Researcher: A methionine sits on a helix of our target, the energy transducer TonB from Sphingorhabdus, offering a nonpolar side chain among arginines. The binder is a nanobody, and both chains are numbered sequentially, without an antibody numbering scheme.

The target sequence is: MAMKPILYTGICAAMLCAAPCSASSAEGSGVASSVEAITADYPVRALREGRQGTVIVQVTVAPDGRPKSCLVSSSSGHADLDRAACTSAMRAGGFPPISAQAGERHYLRKAEFRIEE

The starting nanobody is: QVQLQESGGGLVMTGGSLRLSCAVSGRTFSGMPMAWFRQAPGKEREFVSGMLWDGSYTYSADSVKDRFTISRDKTKNTVYLQMNSLKPEDTAVYYCAADDDYYGFDWEDEDTYDYWGQGTQVTVSS

The predicted pose of the binder on its target:
Amino acid sequence: MAMKPILYTGICAAMLCAAPCSASSAEGSGVASSVEAITADYPVRALREGRQGTVIVQVTVAPDGRPKSCLVSSSSGHADLDRAACTSAMRAGGFPPISAQAGERHYLRKAEFRIEE
Amino acid sequence: QVQLQESGGGLVMTGGSLRLSCAVSGRTFSGMPMAWFRQAPGKEREFVSGMLWDGSYTYSADSVKDRFTISRDKTKNTVYLQMNSLKPEDTAVYYCAADDDYYGFDWEDEDTYDYWGQGTQVTVSS
């Protein structure tokens, strides 16, 4: 419904907006913008089939500290790993409540899926 | 390839309780987002409560979080919505929804969910 068909495509083509995914929050950081690593549950099929990678997700948190949404900022290239990163970030919690008048906050989280030899 | 079928709706008095069921068939996975939405006459459909399929996280709209509980019986492919302390403003058609895709999700955004049931009517009378 409230779609934002804003044509950021023109600026993105020039700016590599991808570069500021982790850094873009640095100045506007009334919110936590550091890329904290999380421990994610490795999907069984992904582990069995040797899928690996790193996922960065952005978690949006309500003022009371409850995660309400998750966006994959940097994909591992594997849907099941990306999904596991978002669900693990949701479960991990660790988002303190803030004053009720504050809006939503955004946090970056990094999940690394690596198979040891 | 997910099919959803709601049941358990009906007429209930103010202050009463009702338990909705959503039978899920087809593909499921542990991190699959599931949700209940509702639509009252003349209003837009709104989010009620959601959970990850494995039960590891739940999220409810502020207006119902003290009265409604979403859950799943791990031995069945069925999601429940326990509704307590019902009010006339809870009158609506209740829909079960599931996200089979992955990309990221927002509990409250209808566009997150790929699959929808047909709905079950809940009517709360004085």
């Amino acid at each position: 419904m409230a779609m934002k068909p804003i044509l950021y495509t023109g600026i993105c083509a020039a700016m590599l907006c991808a570069a500021p995914c982790s850094a873009s929050s640095a100045e506007g950081s009334g919110v936590a913008s550091s890329v904290e690593a999380i421990t994610a549950d490795y999907p069984v099929r992904a582990l069995r089939e040797g899928r690996q990678g790193t996922v960065i997700v952005q978690v949006t948190v309500a003022p009371d500290g409850r995660p309400k949404s998750c966006l994959v900022s940097s994909s591992s290239g594997h849907a099941d790993l990306d999904r596991a990163a978002c669900t693990s970030a949701m479960r991990a919690g660790g988002f303190p409540p803030i004053s009720a008048q504050a809006g939503e906050r955004h946090y970056l989280r990094k999940a690394e899926f690596r198979i040891e030899e | 390839q997910v099919q959803l079928q709601e049941s358990g709706g009906g007429l209930v008095m103010t202050g009463g309780s009702l338990r909705l069921s959503c039978a899920v068939s087809g593909r499921t996975f542990s991190g699959m987002p599931m949700a209940w939405f509702r639509q009252a006459p003349g209003k837009e459909r709104e989010f009620v409560s959601g959970m990850l399929w494995d039960g590891s996280y739940t999220y409810s709209a502020d207006s119902v979080k003290d009265r409604f509980t979403i859950s799943r019986d791990k031995t069945k492919n069925t999601v429940y919505l326990q509704m307590n302390s019902l009010k006339p403003e809870d009158t609506a058609v209740y829909y079960c929804a599931a996200d089979d895709d992955y990309y990221g999700f927002d509990w409250e955004d209808e566009d997150t969910y790929d699959y929808w049931g047909q709905g079950t009517q809940v009517t709360v009378s004085s």

How do they meet?

Modeller: Every structure and binding effect here is computed, with nothing measured. That methionine, target Met90, touches binder Tyr57 in CDR2 and Phe105 in CDR3. The CDR3 backbone hydrogen-bonds along a target strand at Lys68, Cys70 and Val72, while binder framework residues Asp62 and Lys65 form salt bridges with target Arg66 and Asp64. Each candidate is compared with the baseline, the best design so far.

Researcher: Binder Leu52 in CDR2 rests against Thr87 on the target helix. What does L52A do?

Modeller: It is inferior by the score. Alanine makes no lasting contact and the pose shifts, suggesting that leucine's reach helps seat the binder.

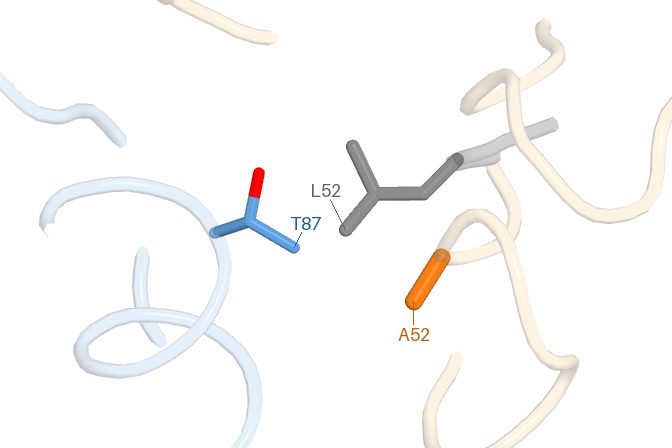
L52A beside target Thr87, with the old side chain gray, the new one orange and target residues blue. These views use one predicted model apiece and draw its polar contacts as dashes; only those that persist from model to model count as bonds in the text.

Researcher: And W107F? Binder Trp107 touches target Lys68 and shares a backbone hydrogen bond with it.

Modeller: That candidate is superior by the score and becomes the baseline. Phe107 keeps the bond and now contacts target Met90. The smaller ring may fit that nonpolar surface more easily.

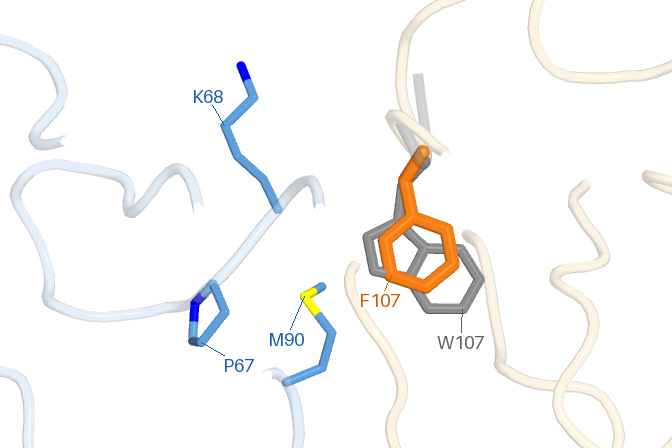
W107F with target Pro67, Lys68 and Met90.

Researcher: What about L52Y with Y59F? Binder Leu52 meets target Thr87, and Tyr59 in CDR2 lies across target Arg66, Pro67 and Lys68.

Modeller: By the score, the pair is far inferior. Tyr52 adds target Met90, but Phe59 leaves target Pro67. Binder Tyr57 loses Met90, and binder Lys65 loses its salt bridge. The larger Tyr52 may crowd its neighbour, though neither mutation is isolated.

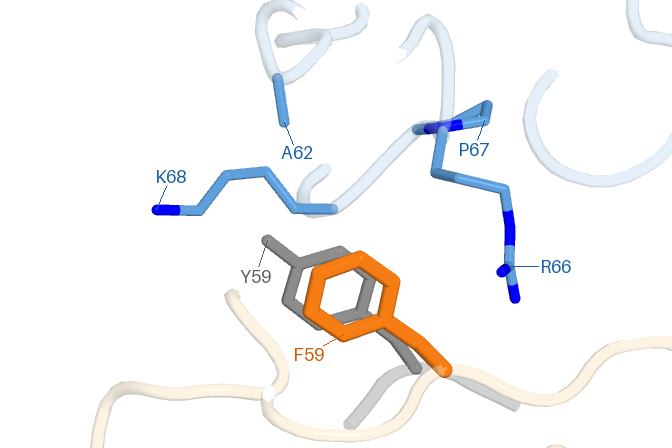
Y59F with target Ala62, Arg66, Pro67 and Lys68.

Researcher: In this baseline, binder Asp54 only grazes target Thr87. How does D54N fare?

Modeller: It is inferior by the score, and Asn54 has no stable contact. The negative charge may suit target Arg91, its partner in the starting design, but the immediate contacts do not explain the result.

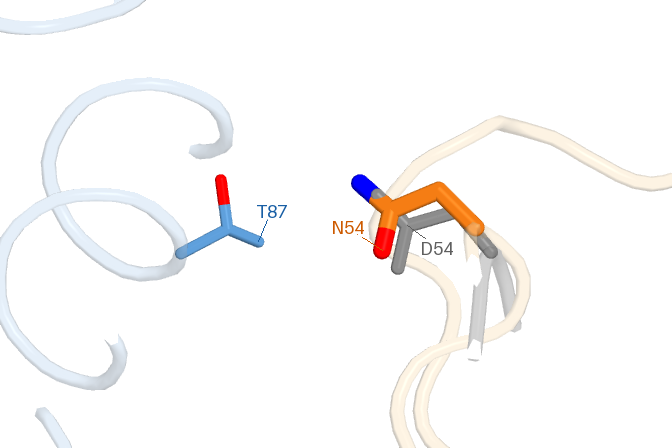
D54N near target Thr87.

Researcher: Suppose Y59R replaces the binder ring lying against target Arg66, Pro67 and Lys68.

Modeller: The result is inferior by the score. Arg59 touches Lys68 and hydrogen-bonds to the Arg66 backbone. Binder Tyr57 and Thr58 gain contacts with Arg66, but binder Ser60 loses its hydrogen bond there and both framework salt bridges disappear. A positive charge beside two basic target residues probably unsettles this network.

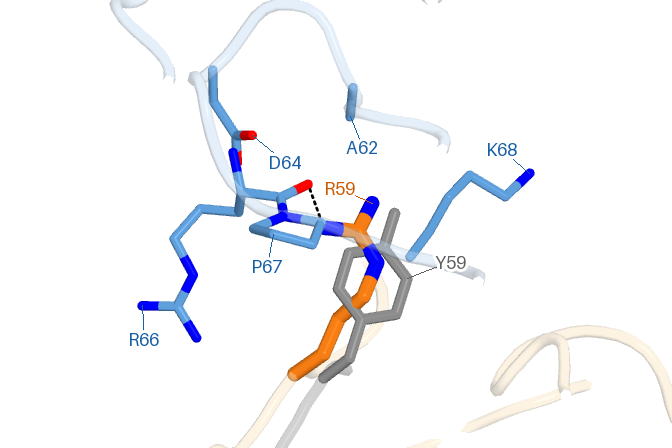
Y59R with target Asp64, Arg66, Pro67 and Lys68.

Researcher: Binder Tyr103 in CDR3 pairs its backbone with that of target Val72. What happens with Y103A?

Modeller: It is superior by the score, so the baseline now carries W107F and Y103A. The Ala103 backbone bonds to target Arg83 instead. That arginine also gains a salt bridge with binder Asp99 and contacts with binder Pro33 and Phe105. Removing the ring seems to let the loop settle around it.

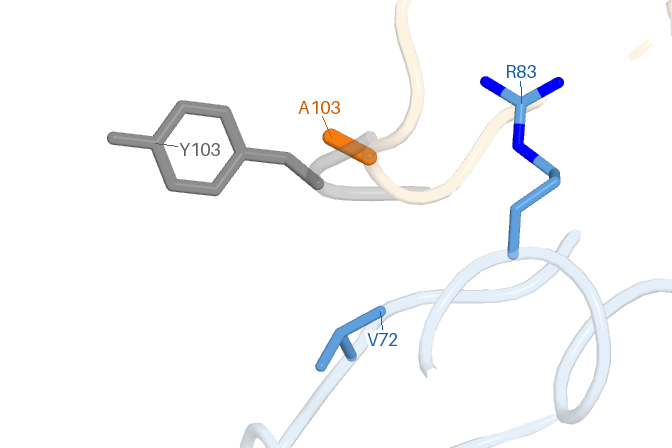
Y103A with target Val72 and Arg83.

Researcher: Binder Gly104 brushes target Cys70, Val72, Arg83 and Cys86. What comes of G104W?

Modeller: It is about level by the score, and the baseline stays. Trp104 meets target Leu71 in a shifted pose. Binder Tyr102 gains target Asp82 and Arg83, and binder Ala103 bonds to target Val72, but binder Pro33, Asp99 and Asp101 release Arg83. Gains and losses plausibly cancel.

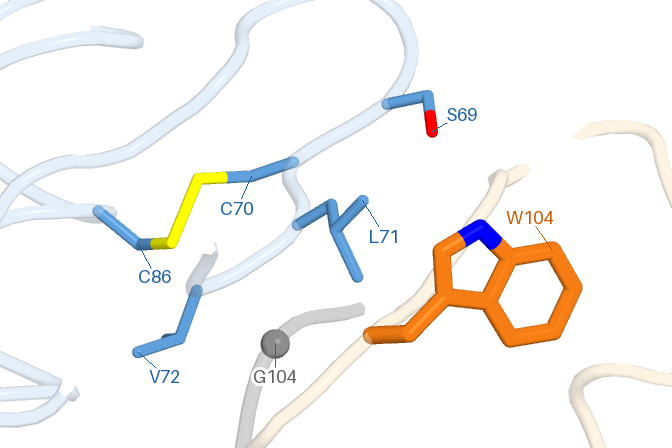
G104W with target Cys70, Leu71, Val72 and Cys86.

Researcher: Consider F29N with D106L. Binder Phe29 in CDR1 skims target Arg83, while binder Asp106 touches target Ser69.

Modeller: Together they are far inferior by the score. Asn29 holds no contact, and Leu106 adds target Leu71. Binder Asp101 and Phe105 lose Arg83, and binder Tyr102 loses target Ala79. A looser hold on the helix may be responsible, through either mutation or both.

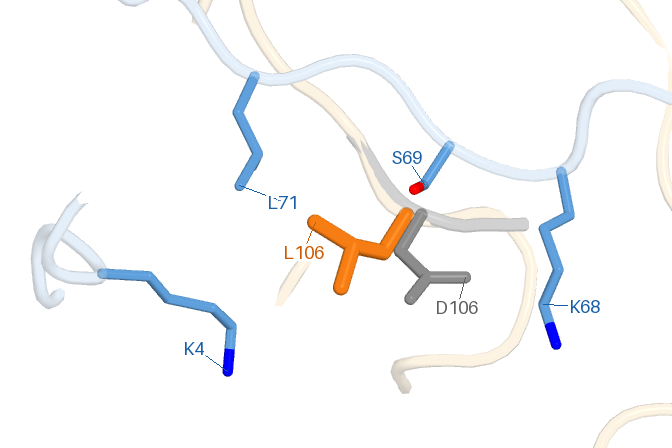
D106L with target Lys68, Ser69 and Leu71.

Researcher: Binder Pro33 in CDR1 sits against target Arg83. How about P33W?

Modeller: It is far inferior by the score. Trp33 reaches target Thr87 and Met90, while binder Ser56, Tyr57 and Asp101 lose target Arg91, Met90 and Arg83, respectively. Although binder Phe107 gains packing with target Lys68, the bulky indole probably displaces more useful contacts.

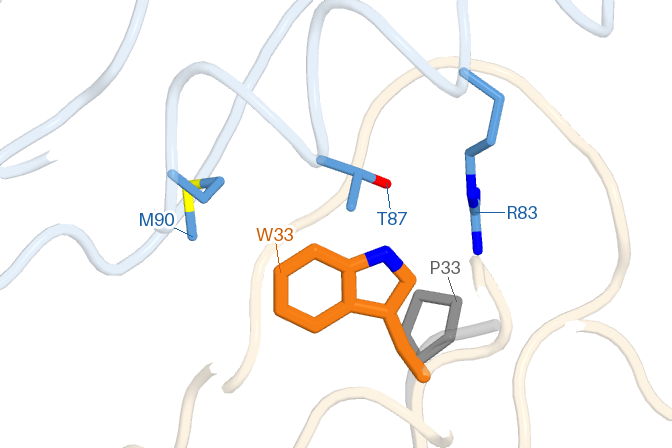
P33W with target Arg83, Thr87 and Met90.

Researcher: F107Y adds a hydroxyl to binder Phe107, which touches target Met90 and bonds to the backbone of target Lys68. What follows?

Modeller: By the score, it is inferior. Tyr107 keeps both interactions and also leans on Lys68, so the contacts offer no clear explanation. Placing a hydroxyl near a nonpolar surface may be costly.

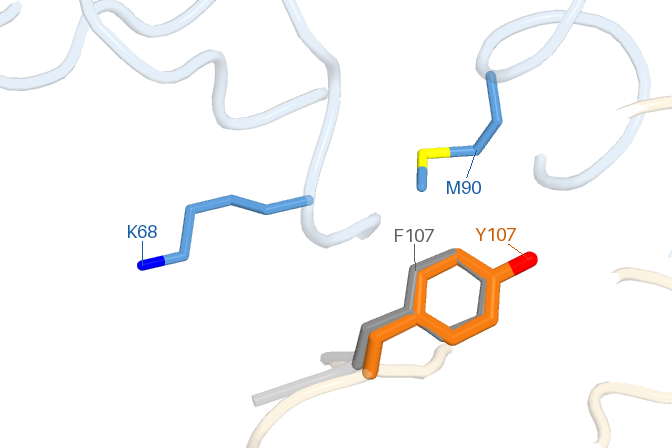
F107Y with target Lys68 and Met90.

Researcher: And Y57A with D101E? Binder Tyr57 touches target Pro67 and Met90 and hydrogen-bonds to the Pro67 backbone. The backbone of binder Asp101 bonds to target Arg83.

Modeller: This candidate is inferior by the score. Ala57 retains only Met90, and Glu101 has no steady partner. The pose moves, bringing binder Tyr59 to target Ala62 but separating binder Ser60 and Asp62 from target Arg66. Lost hydrogen bonds at either site could account for it.

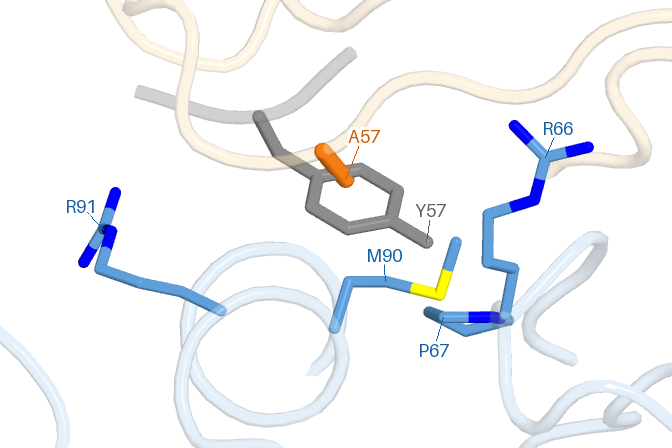
Y57A with target Arg66, Pro67, Met90 and Arg91.

Researcher: Binder Phe105 bonds to the backbone of target Cys70 and lies against target Arg83, Thr87 and Met90. What does F105D give?

Modeller: A candidate far inferior by the score. No reliable pose emerges, so its contacts are unknown. Aspartate presumably removes central packing and puts a charge where water has little access.

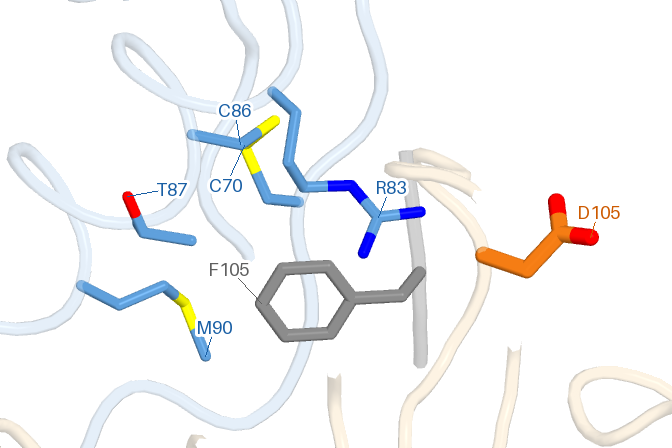
F105D laid onto the earlier design's pose, with target Cys70, Arg83, Thr87 and Met90.

Researcher: What if G31L accompanies F107Y? Binder Gly31 in CDR1 lightly meets target Arg83 and Thr87, and Phe107 engages target Lys68 and Met90.

Modeller: The combination is far inferior by the score. Leu31 presses on Thr87, Tyr107 keeps the old contacts, and binder Tyr57 loses Met90. F107Y alone costs less on this same baseline, so bulk at position 31 probably adds to the harm.

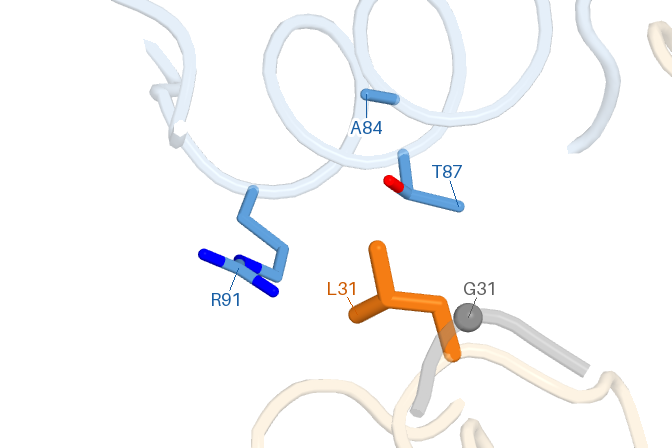
G31L with target Ala84, Thr87 and Arg91.

Researcher: Take G31M with Y57F, changing that same glycine and removing the hydroxyl from the binder tyrosine beside target Pro67 and Met90.

Modeller: By the score, that is far inferior. Met31 contacts target Arg83 and Thr87. Phe57 keeps its packing and adds target Arg91, but loses the Pro67 hydrogen bond. Binder Pro33, Leu52 and Ser56 all lose their helix contacts. Crowding at position 31 is again plausible, though the missing bond may contribute.

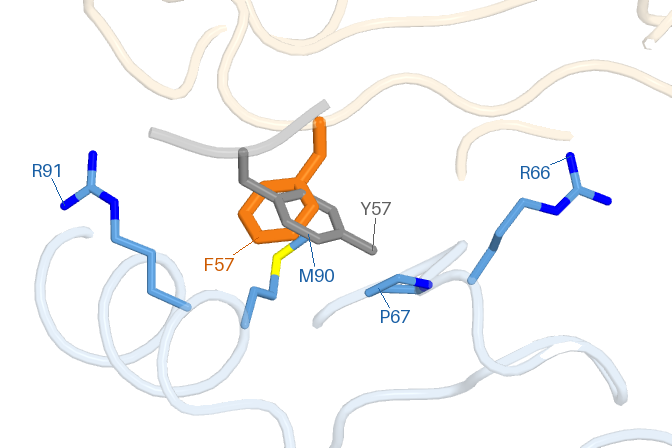
Y57F with target Arg66, Pro67, Met90 and Arg91.

Researcher: How do Y102N and G104S fare together? Binder Tyr102 rests on target Ala79, and Gly104 has only glancing contacts with the target strand and helix.

Modeller: They are superior by the score, and both join the baseline. Asn102 merely grazes target Arg83, while Ser104 touches target Leu71 and hydrogen-bonds to the backbone of target Val72. Arg83 trades its contacts with binder Pro33 and Asp99, and its bond to binder Ala103, for packing with binder Met32 and Ala103. Serine's new bond is a plausible reason, but the credit belongs to the pair.

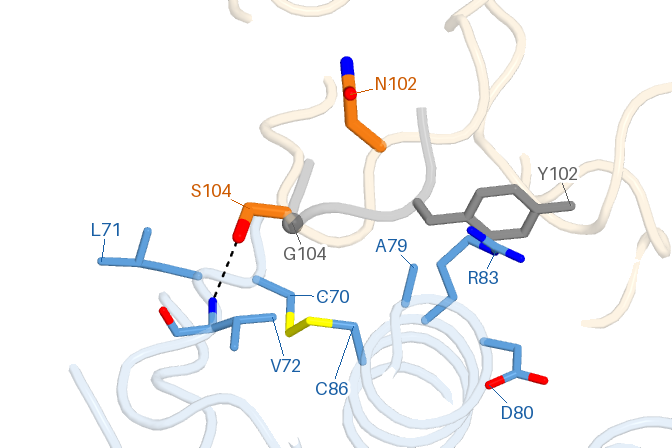
G104S and Y102N with target Leu71, Val72, Ala79 and Arg83.

Researcher: Binder Ser56 in CDR2 touches target Arg91. What is the effect of S56D?

Modeller: The score is essentially unchanged, so serine stays. Asp56 adds a salt bridge with Arg91, while binder Met32 loses target Arg83. A charge pair may gain little over each partner's interactions with water.

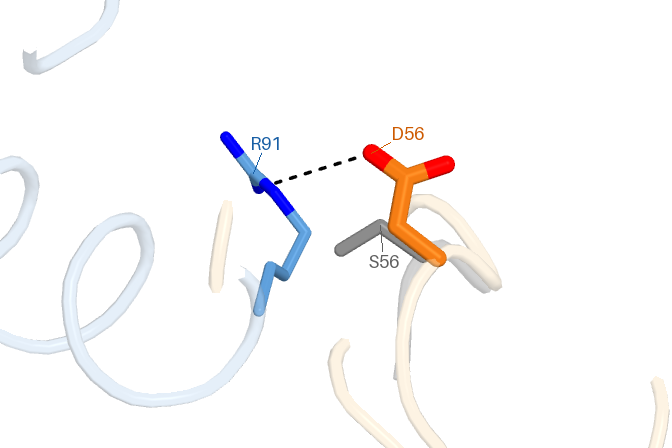
S56D beside target Arg91.

Researcher: Binder Tyr59 now rests on target Arg66 and Lys68. What about Y59N?

Modeller: It is far inferior by the score. Asn59 hydrogen-bonds to Arg66, but the ring's packing is gone, and binder Phe107 stops packing against Lys68. Binder Phe29 and Phe105 gain helix contacts, apparently too little to replace a broad ring against those long side chains.

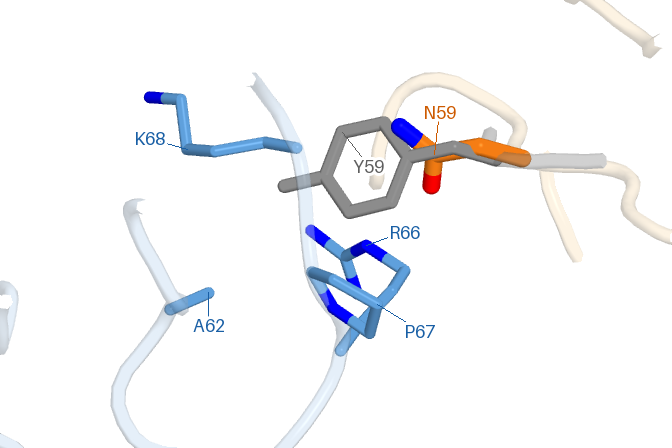
Y59N with target Ala62, Arg66, Pro67 and Lys68.

Researcher: And D106W, where binder Asp106 touches target Ser69?

Modeller: That mutation is inferior by the score. Trp106 keeps Ser69 and adds target Leu71, while binder Phe29 replaces binder Met32 against target Arg83. The contacts leave the decline unexplained.

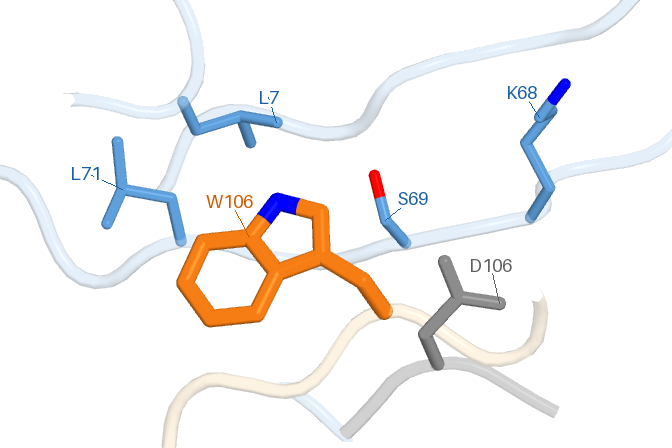
D106W with target Lys68, Ser69 and Leu71.

Researcher: Which design is best overall?

Modeller: The one carrying Y102N, Y103A, G104S and W107F. It is far superior to the start by the score, and its interface is predicted with confidence.

Its sequence is: QVQLQESGGGLVMTGGSLRLSCAVSGRTFSGMPMAWFRQAPGKEREFVSGMLWDGSYTYSADSVKDRFTISRDKTKNTVYLQMNSLKPEDTAVYYCAADDDNASFDFEDEDTYDYWGQGTQVTVSS

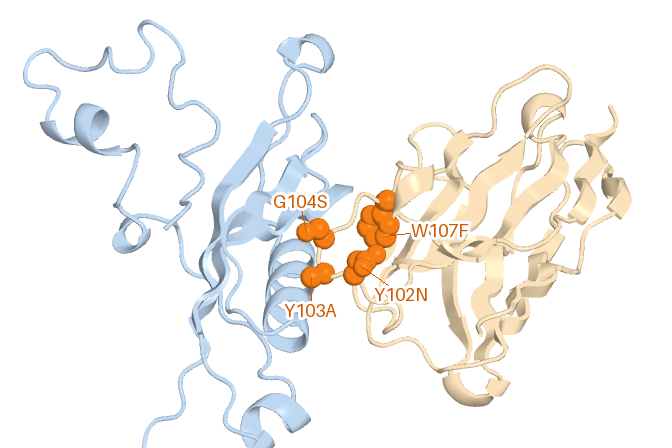
The whole final complex, with the target pale blue, the binder pale orange and the side chains that differ from the start as orange spheres.

Researcher: What does this target want from a binder?

Modeller: The predictions favor a CDR3 that pairs its backbone with the target strand at Lys68 and Cys70 while presenting phenylalanines at binder positions 105 and 107 to target Met90. Just before those rings, they favor compact side chains: alanine at 103 beside target Arg83, and asparagine at 102 together with serine at 104.

In CDR2, they favor leucine at 52 against target Thr87, aspartate at 54 near target Arg91, and tyrosine at 59 across target Arg66 and Lys68. Binder Tyr57 also looks worth keeping, though it changes only in paired mutations, and the framework salt bridges to target Asp64 and Arg66 persist in the best design.

On the binder, the predictions argue against aspartate at 105, a hydroxyl on the ring at 107, arginine or asparagine at 59, and bulk at 33, 106 and probably 31. An added contact is not enough in itself, especially when it displaces those already holding the target's helix and strand.